Side-chain swaps in a minibinder against a Wenxinia marina immunity protein

The target was the Rap1a/Tai family immunity protein from Wenxinia marina.

Target sequence: MSHKLRVAVLLTALSSPTPLLATPVQEMIEPCTAAAMGNTSRPDATFCLGVIFGLMQMSDMNCYAGLTGRVPTAGTPPSNQAAAQAFVNWARANPSSWGQDYVVGMLLALSATFPCTR

Starting minibinder sequence: MLIKIFKREFFKELREVLDEDDDFDRALIEFFEGQFEIYEEKAENNPELLDRFIFKFEDILEELKEAKKQ

The two are predicted to dock like this:
């Protein structure tokens, strides 16, 4: 009797859908590598720089406003290229995170490399 | 209120620059939507903070426009 109840609980847990990540960190490593090297002739490297800039601005606002507990939060990186390089370095040091959403991964990389001091 | 009007115009322009049918563009839009909800709460009755948010978002739009001009 008790083992049947445990099987039912496990089946209930297995029925919970796991969301598919369509935008992994892995797909942004090479574009951001090109961006960090100053190669902006590729649209994907230019996209990396645009995203990185947007996330830097958001992270600066989050640090200023004291929102470090709600989202990974960084201080101010010295440039867009330095931020792109920080993401690449972080991703290569953290292969277990390559399936993570790329926006989250970029924020984790920035917050680890340029911590918010507020 | 002013921040809700700006939010509507910002995301209208953002969706003109980013393609919601592209998974990476959509993830970025969804991230900004979540951040904006936090900022609406934080900027309530704080016009200096609201002005800072607006300037940052306008800079973000301009950079993304440049990034997409390929």
């Amino acid at each position: 009797m008790s083992h049947k109840l445990r099987v039912a609980v496990l089946l209930t847990a297995l029925s919970s859908p796991t969301p598919l990540l369509a935008t992994p960190v892995q797909e942004m490593i090479e574009p951001c590598t090109a961006a960090a090297m100053g190669n902006t002739s590729r649209p994907d490297a230019t996209f990396c720089l645009g995203v990185i800039f947007g996330l830097m601005q958001m992270s600066d606002m989050n640090c200023y406003a004291g929102l470090t507990g709600r989202v990974p939060t960084a201080g101010t990186p010295p440039s867009n290229q330095a931020a792109a390089q920080a993401f690449v370095n972080w991703a290569r040091a953290n292969p277990s995170s390559w399936g993570q959403d790329y926006v989250v991964g970029m924020l984790l990389a920035l917050s680890a490399t340029f911590p918010c001091t507020r | 209120m002013l921040i809700k009007i700006f939010k509507r115009e910002f995301f209208k322009e953002l969706r003109e620059v980013l393609d919601e049918d592209d998974d990476f563009d959509r993830a970025l839009i969804e991230f900004f939507e979540g951040q904006f909800e936090i900022y609406e709460e934080k900027a309530e009755n704080n016009p200096e903070l609201l002005d800072r948010f607006i300037f940052k978002f306008e800079d973000i739009l301009e950079e993304l426009k440049e990034a997409k001009k390929q």

All structures and outcomes described here were predicted by computation rather than measured.

1. The first trial was p.Lys42Leu + p.Ala67Arg + p.Lys68Leu. Binder Lys42, in helix 2, had touched target Ala65 and Leu67, while Ala67 and Lys68, in helix 3, had met target Thr46 and Phe47, respectively. The swaps left a far weaker predicted binder. Arg67 additionally reached target Leu49 and Gly50, but Leu42 lost target Ala65, and binder Ile38 and Tyr39 lost target Leu67. These losses may have outweighed the gain, although no single swap could be blamed.

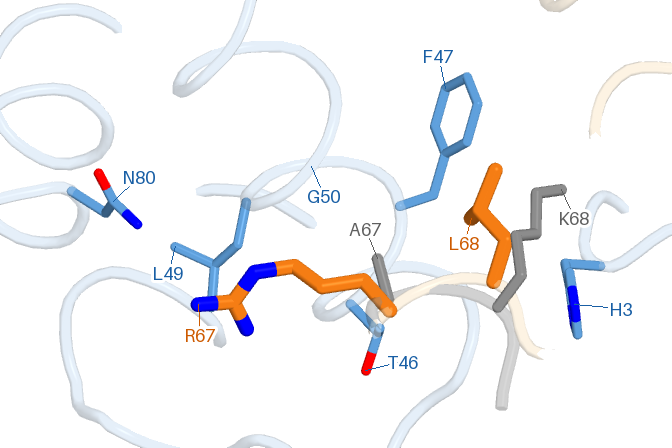
The p.Ala67Arg and p.Lys68Leu swaps, with old side chains gray, new ones orange and target residues, including Thr46, Phe47 and Leu49, blue. Here and below, any dashes link polar atoms that lie close in one sampled model; the description keeps to bonds found in a majority of the models.

2. The swap p.Gln35Leu replaced a helix 2 glutamine that lay against target Met58 and hydrogen-bonded to target Asn62. Of incumbent and variant, the better predicted binder was by far the incumbent. The variant could not be placed reliably on the target, perhaps because leucine cannot supply that hydrogen bond.

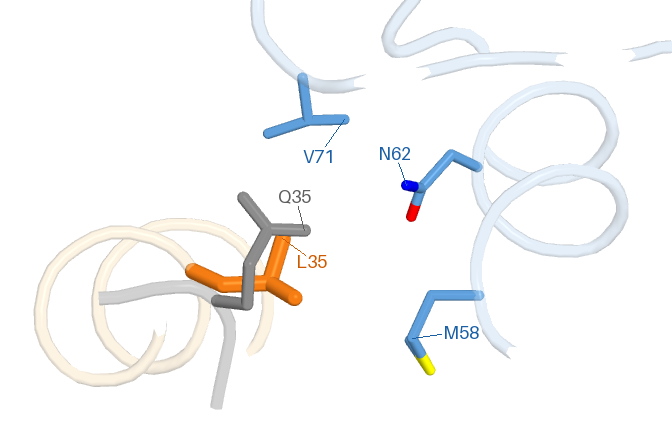
The p.Gln35Leu site with target Met58, Asn62 and Val71.

3. In p.Ala27Arg, the original helix 2 alanine only grazed target Thr23, Asp101, Tyr102 and Val103. Relative to the incumbent, the swap strengthened the predicted association, and it was carried forward. Arginine rested against all these residues and formed a salt bridge with Asp101, suggesting that both its reach and its charge suited the site.

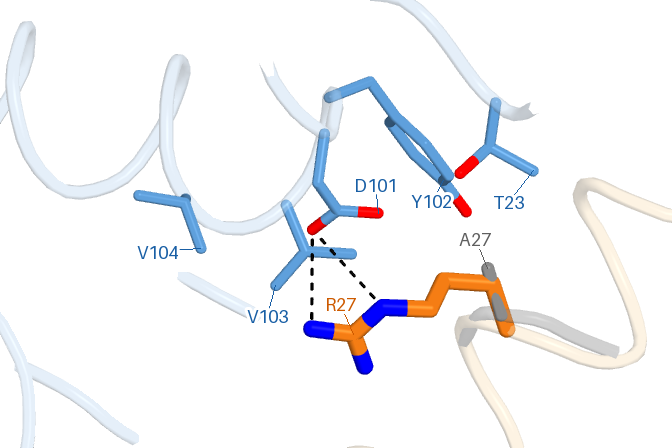
The p.Ala27Arg swap beside target Thr23, Asp101, Tyr102 and Val103.

4. Next, p.Tyr39Ser replaced a helix 2 tyrosine that contacted target Met58, Met61, Asn62 and Leu67, hydrogen-bonding to Asn62 and the Met58 backbone. Once it was made, the binder was expected to grip far more loosely than the incumbent. It bound in a different pose, with serine touching only target Met61, probably being too short to span the patch.

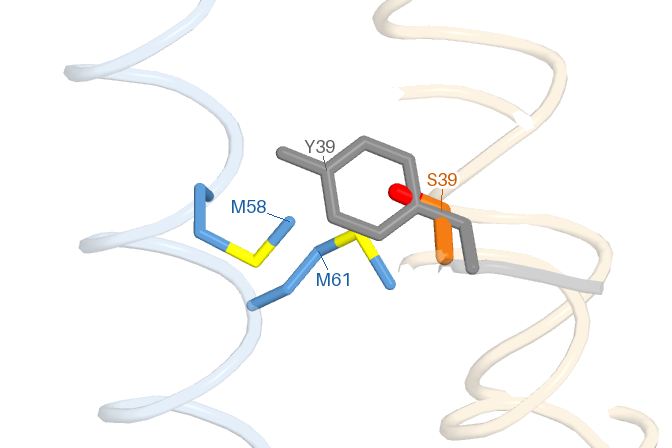
The p.Tyr39Ser swap near target Met58 and Met61, with the old binder laid onto the new pose.

5. The swap p.Arg27Lys exchanged the arginine that paired with target Asp101 and touched target Thr23, Tyr102 and Val103. It appeared to hurt predicted binding. Lysine still met Asp101 and Tyr102 but lacked the salt bridge and the other contacts, so positive charge apparently could not substitute for arginine's broad guanidinium group.

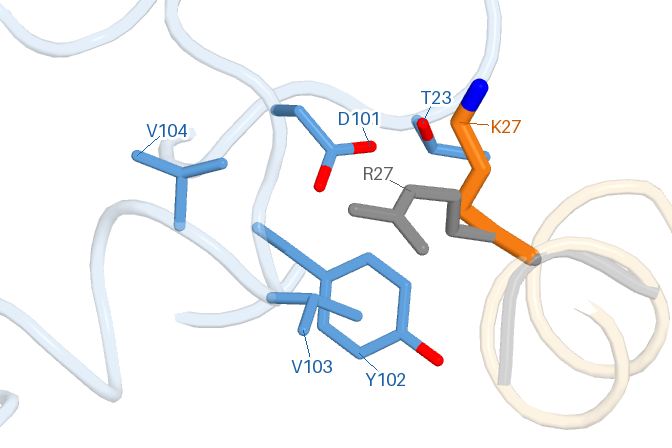
The p.Arg27Lys swap beside target Thr23, Asp101, Tyr102 and Val103.

6. In helix 3, p.Phe53Leu + p.Lys56Pro + p.Leu64Phe came together. Binder Phe53 had touched target Met61, and binder Leu64 target Gly50; Lys56 had contacted target Met61, hydrogen-bonded to Gln57 and paired with Asp60. The combination left a much weaker predicted binder. Phe64 added target Phe47 and Val51, but Pro56 kept only packing against target Gln57. Lost polar bonds and proline's tendency to disrupt helices were plausible causes, though neither was isolated.

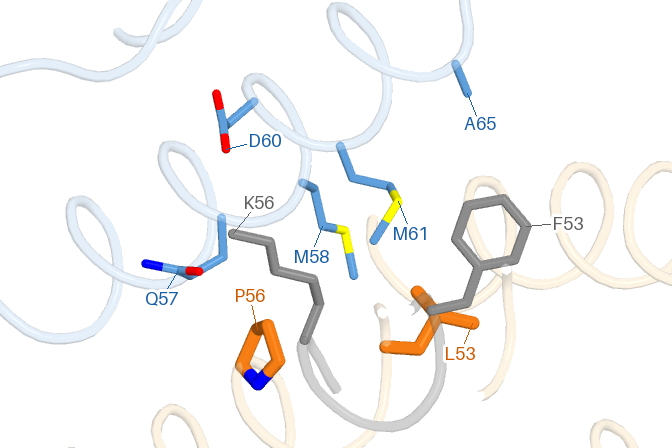
The p.Lys56Pro and p.Phe53Leu swaps with target Gln57, Asp60 and Met61.

7. The swap p.Leu49Lys altered a helix 3 leucine resting on target Tyr64. Of the two designs, the incumbent was predicted to bind much better. Lysine still touched Tyr64, but binder Ile38 lost target Leu67 and binder Lys42 lost target Ala65. A charge here may have unsettled the nearby hydrophobic packing.

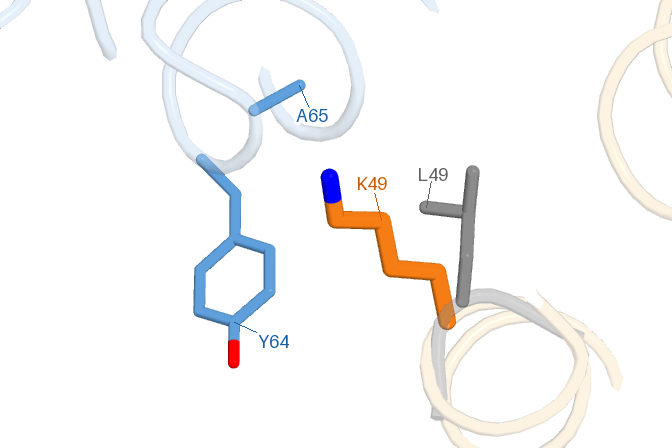
The p.Leu49Lys swap near target Tyr64 and Ala65, with the old binder laid onto the new pose.

8. With p.Tyr39Asp, the tyrosine spanning target Met58, Met61, Asn62 and Leu67 became an acid. Relative to the incumbent, this greatly weakened the modelled association. The pose changed and aspartate reached only Met61, consistent with a short, charged group fitting poorly on a largely nonpolar patch.

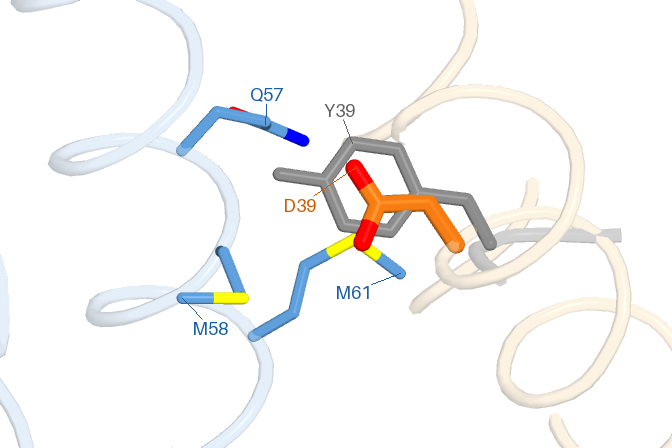
The p.Tyr39Asp swap near target Gln57, Met58 and Met61, with the old binder laid onto the new pose.

9. The swap p.Asp59Asn neutralized a helix 3 residue lying against target Phe53. With it in place, the binder was expected to grip about as tightly as the incumbent, which was retained. Asparagine kept the same contact, suggesting that the charge mattered little.

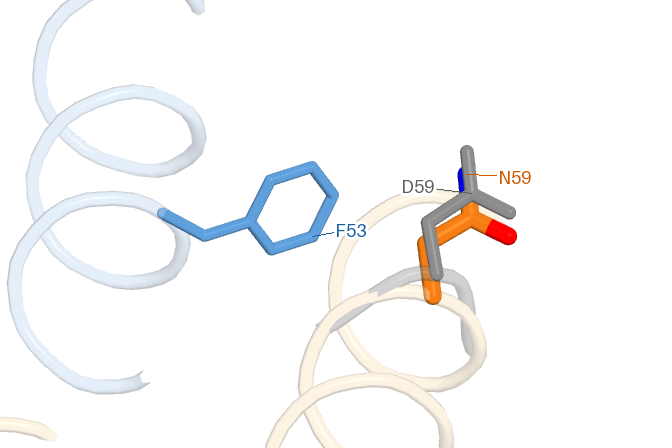
The p.Asp59Asn swap beside target Phe53.

10. In p.Leu64Ile, the binder leucine covering target Gly50 gave way to its isomer. This seemed to hurt predicted binding severely. Isoleucine made no lasting target contact, binder Phe32 lost target Gly54, and binder Ala67 and Gln70 lost interactions with target Thr46. Branching nearer the backbone probably spoiled the close fit over the glycine.

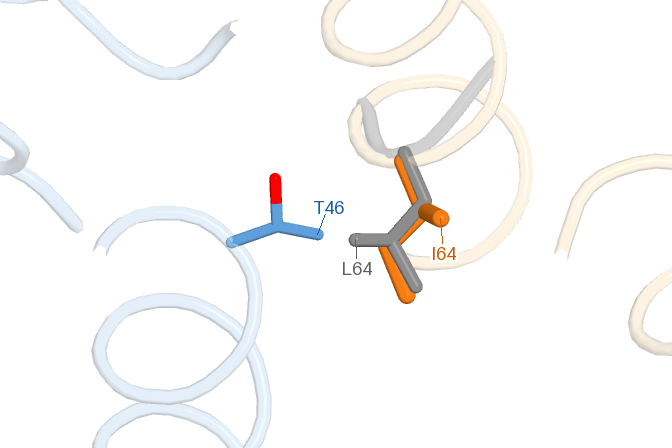
The p.Leu64Ile swap with target Thr46, the old binder laid onto the new pose.

11. The swap p.Glu63Asp shortened a helix 3 side chain that leaned on target Phe53. It left a far weaker predicted binder. That contact survived, but binder Arg27, Phe32 and Tyr39 lost target Thr23, Gly54 and Leu67, respectively. The local contacts did not explain this, although aspartate's lower helix propensity may have contributed.

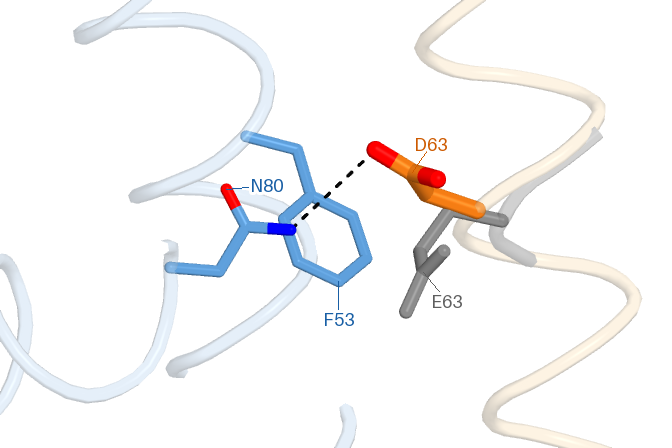
The p.Glu63Asp swap near target Phe53 and Asn80, with the old binder laid onto the new pose.

12. In p.Ala43Val + p.Asp59Asn + p.Glu63Tyr, the helix 2 alanine had no stable target contact, while both acids touched target Phe53. Of incumbent and variant, the better predicted binder was the variant, and all three swaps were carried forward. Tyr63 lay across target Leu49, Gly50 and Phe53 and hydrogen-bonded to target Asn80. Binder Val43 stayed off the interface, and binder Tyr39 moved its backbone hydrogen bonding from target Met58 to Met61 and Asn62. The new ring's coverage was a plausible explanation, since p.Asp59Asn alone had been neutral, but it was never tested separately.

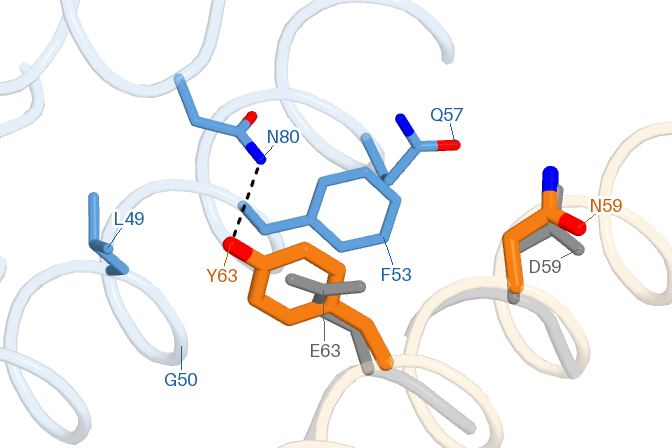
The p.Glu63Tyr and p.Asp59Asn swaps with target Leu49, Gly50, Phe53 and Asn80.

13. The swap p.Tyr39Ile replaced the tyrosine now touching target Met61, Ala65 and Leu67 and hydrogen-bonding to Met61 and Asn62. Relative to the incumbent, it sharply weakened the predicted association. Isoleucine merely brushed target Met58, implying that hydrophobicity without tyrosine's length and hydroxyl was insufficient.

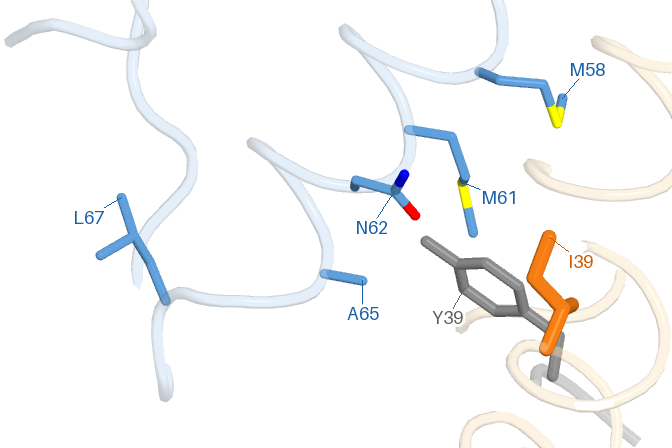
The p.Tyr39Ile swap among target Met58, Met61, Asn62, Ala65 and Leu67.

14. The swap p.Asn45Lys changed a binder loop residue with no persistent target contact. Once it was made, the predicted grip was looser than the incumbent's. Lysine did not engage the target either, yet the pose shifted, moving binder Phe24 from target Thr23 and Glu27 toward Pro43 and Asp44. The contacts did not reveal why.

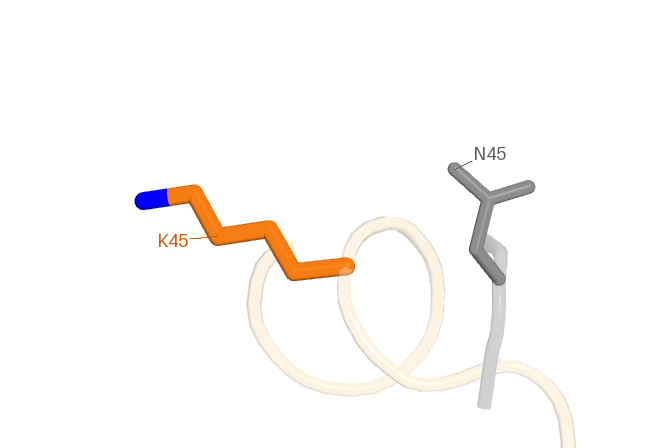
The p.Asn45Lys swap, with the old binder laid onto the new pose and no target residue close enough to draw.

15. The combination p.Phe57His + p.Leu64Arg + p.Gln70Asn altered helix 3 residues resting on target Met58 and Gly50, respectively, and a terminal glutamine that skimmed target Thr40 and Thr46. It appeared to hurt predicted binding badly. No reliable bound arrangement emerged. Placing polar or charged groups at hydrophobic contacts was a likely cause, though individual effects were unresolved.

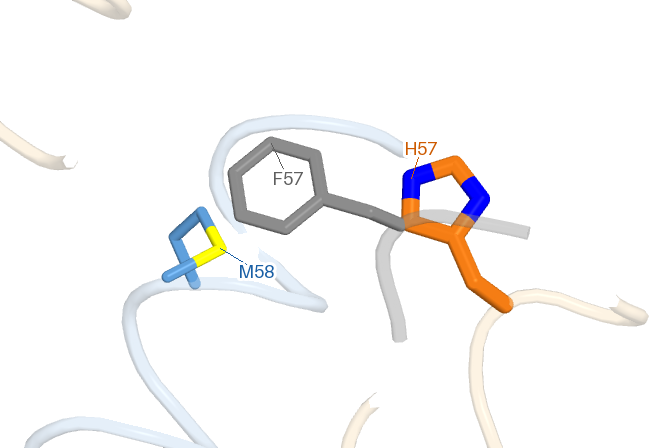
The p.Phe57His swap near target Met58, with the variant laid onto the earlier design's pose.

16. The swap p.Ala67Leu enlarged a helix 3 alanine in marginal contact with target Thr46. It left a stronger predicted binder, which became the incumbent. Leucine settled against target Thr46 and Leu49, presumably burying more nonpolar surface. Arginine had reached these residues too in trial 1, but the accompanying swaps obscured its effect.

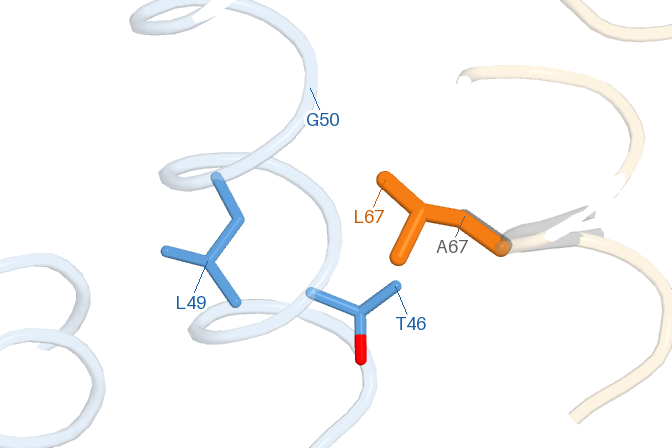
The p.Ala67Leu swap beside target Thr46, Leu49 and Gly50.

17. On this background, p.Arg27Lys again replaced the arginine that paired with target Asp101 and touched Tyr102 and Val103. Of the two designs, the incumbent was the better predicted binder. The pose shifted and lysine met only target Phe47, further suggesting that arginine's salt bridge helped to position the binder.

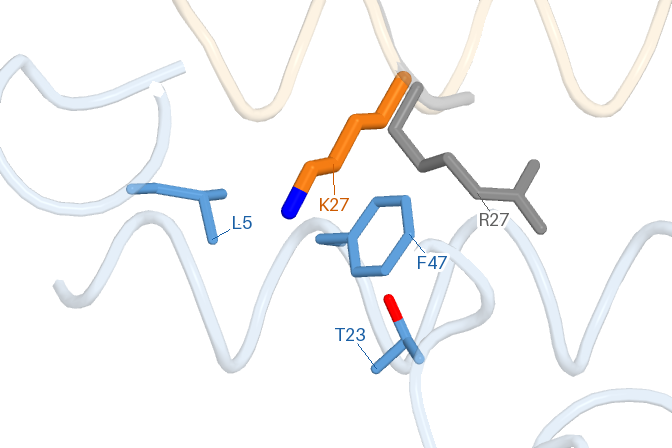
The p.Arg27Lys swap near target Leu5, Thr23 and Phe47, with the old binder laid onto the new pose.

18. The swap p.Ile38Ala trimmed a helix 2 residue that only brushed target Leu67 and Arg70. Afterwards, the binder was expected to grip about as tightly as the incumbent, which stayed in place. Alanine made no consistent contact, so this peripheral position probably contributed little.

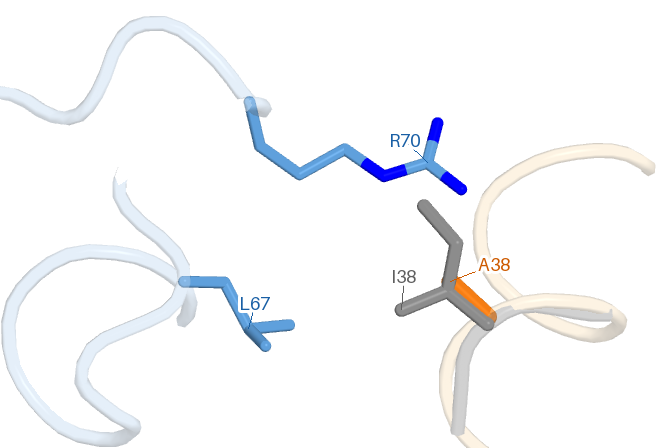
The p.Ile38Ala swap beside target Leu67 and Arg70.

19. In p.Tyr39Gln, glutamine replaced the tyrosine that covered target Met61, Ala65 and Leu67 and hydrogen-bonded to Asn62 and the Met61 backbone. Relative to the incumbent, this weakened the computed association. In a shifted pose, glutamine touched target Met58 and retained a hydrogen bond to Asn62, perhaps explaining a milder penalty than those of serine, aspartate and isoleucine.

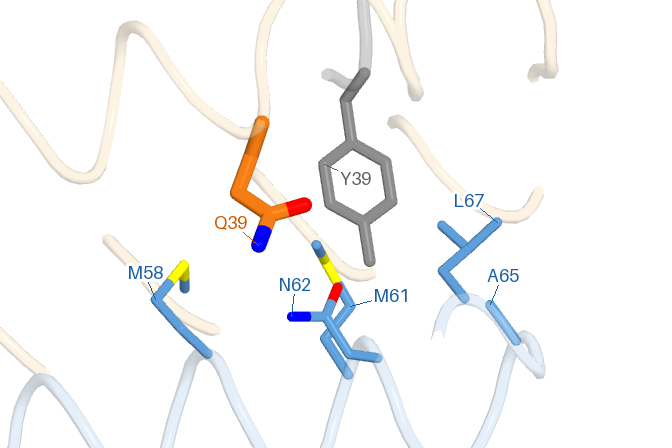
The p.Tyr39Gln swap among target Met58, Met61, Asn62, Ala65 and Leu67.

The best design overall came from trial 16. It carried p.Ala27Arg + p.Ala43Val + p.Asp59Asn + p.Glu63Tyr + p.Ala67Leu and was predicted to bind far better than the starting design.

Final sequence: MLIKIFKREFFKELREVLDEDDDFDRRLIEFFEGQFEIYEEKVENNPELLDRFIFKFENILEYLKELKKQ

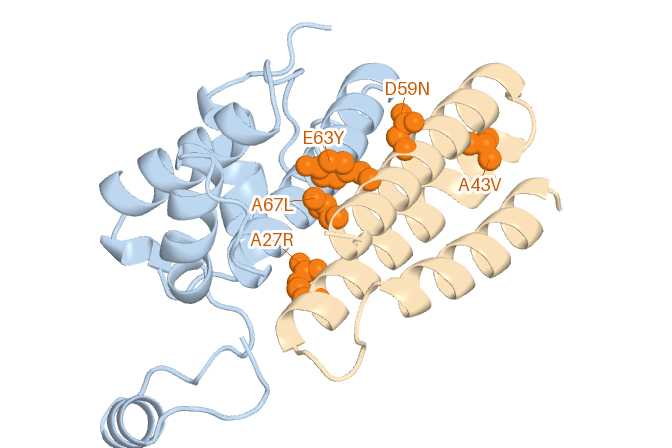
The final complex, with the target pale blue, the binder pale orange and side chains differing from the start as orange spheres.

The predictions favored a binder that laid two largely hydrophobic helical faces on this target. Binder Phe31, Phe32, Phe57 and Ile60 gathered around target Met58, while binder Phe24 and Leu28 extended the surface to target Phe47 and Val51, although none was varied alone. Single swaps supported leucine at binder position 49 against target Tyr64, at 64 over target Gly50, and at 67 beside target Thr46 and Leu49.

Around this core, the predictions favored side chains that combined packing with a polar bond: arginine at binder position 27 for target Asp101, and glutamine at 35 and tyrosine at 39 for target Asn62. Binder Tyr63, reaching target Asn80, and binder Lys56, paired with target Asp60, fitted the same pattern but were supported only by combined swaps. Binder positions 38 and 59 tolerated the changes tried. The predictions disfavored every tested replacement of binder Tyr39, lysine at 45 or 49, and even the seemingly conservative choices of lysine at 27, aspartate at 63 and isoleucine at 64.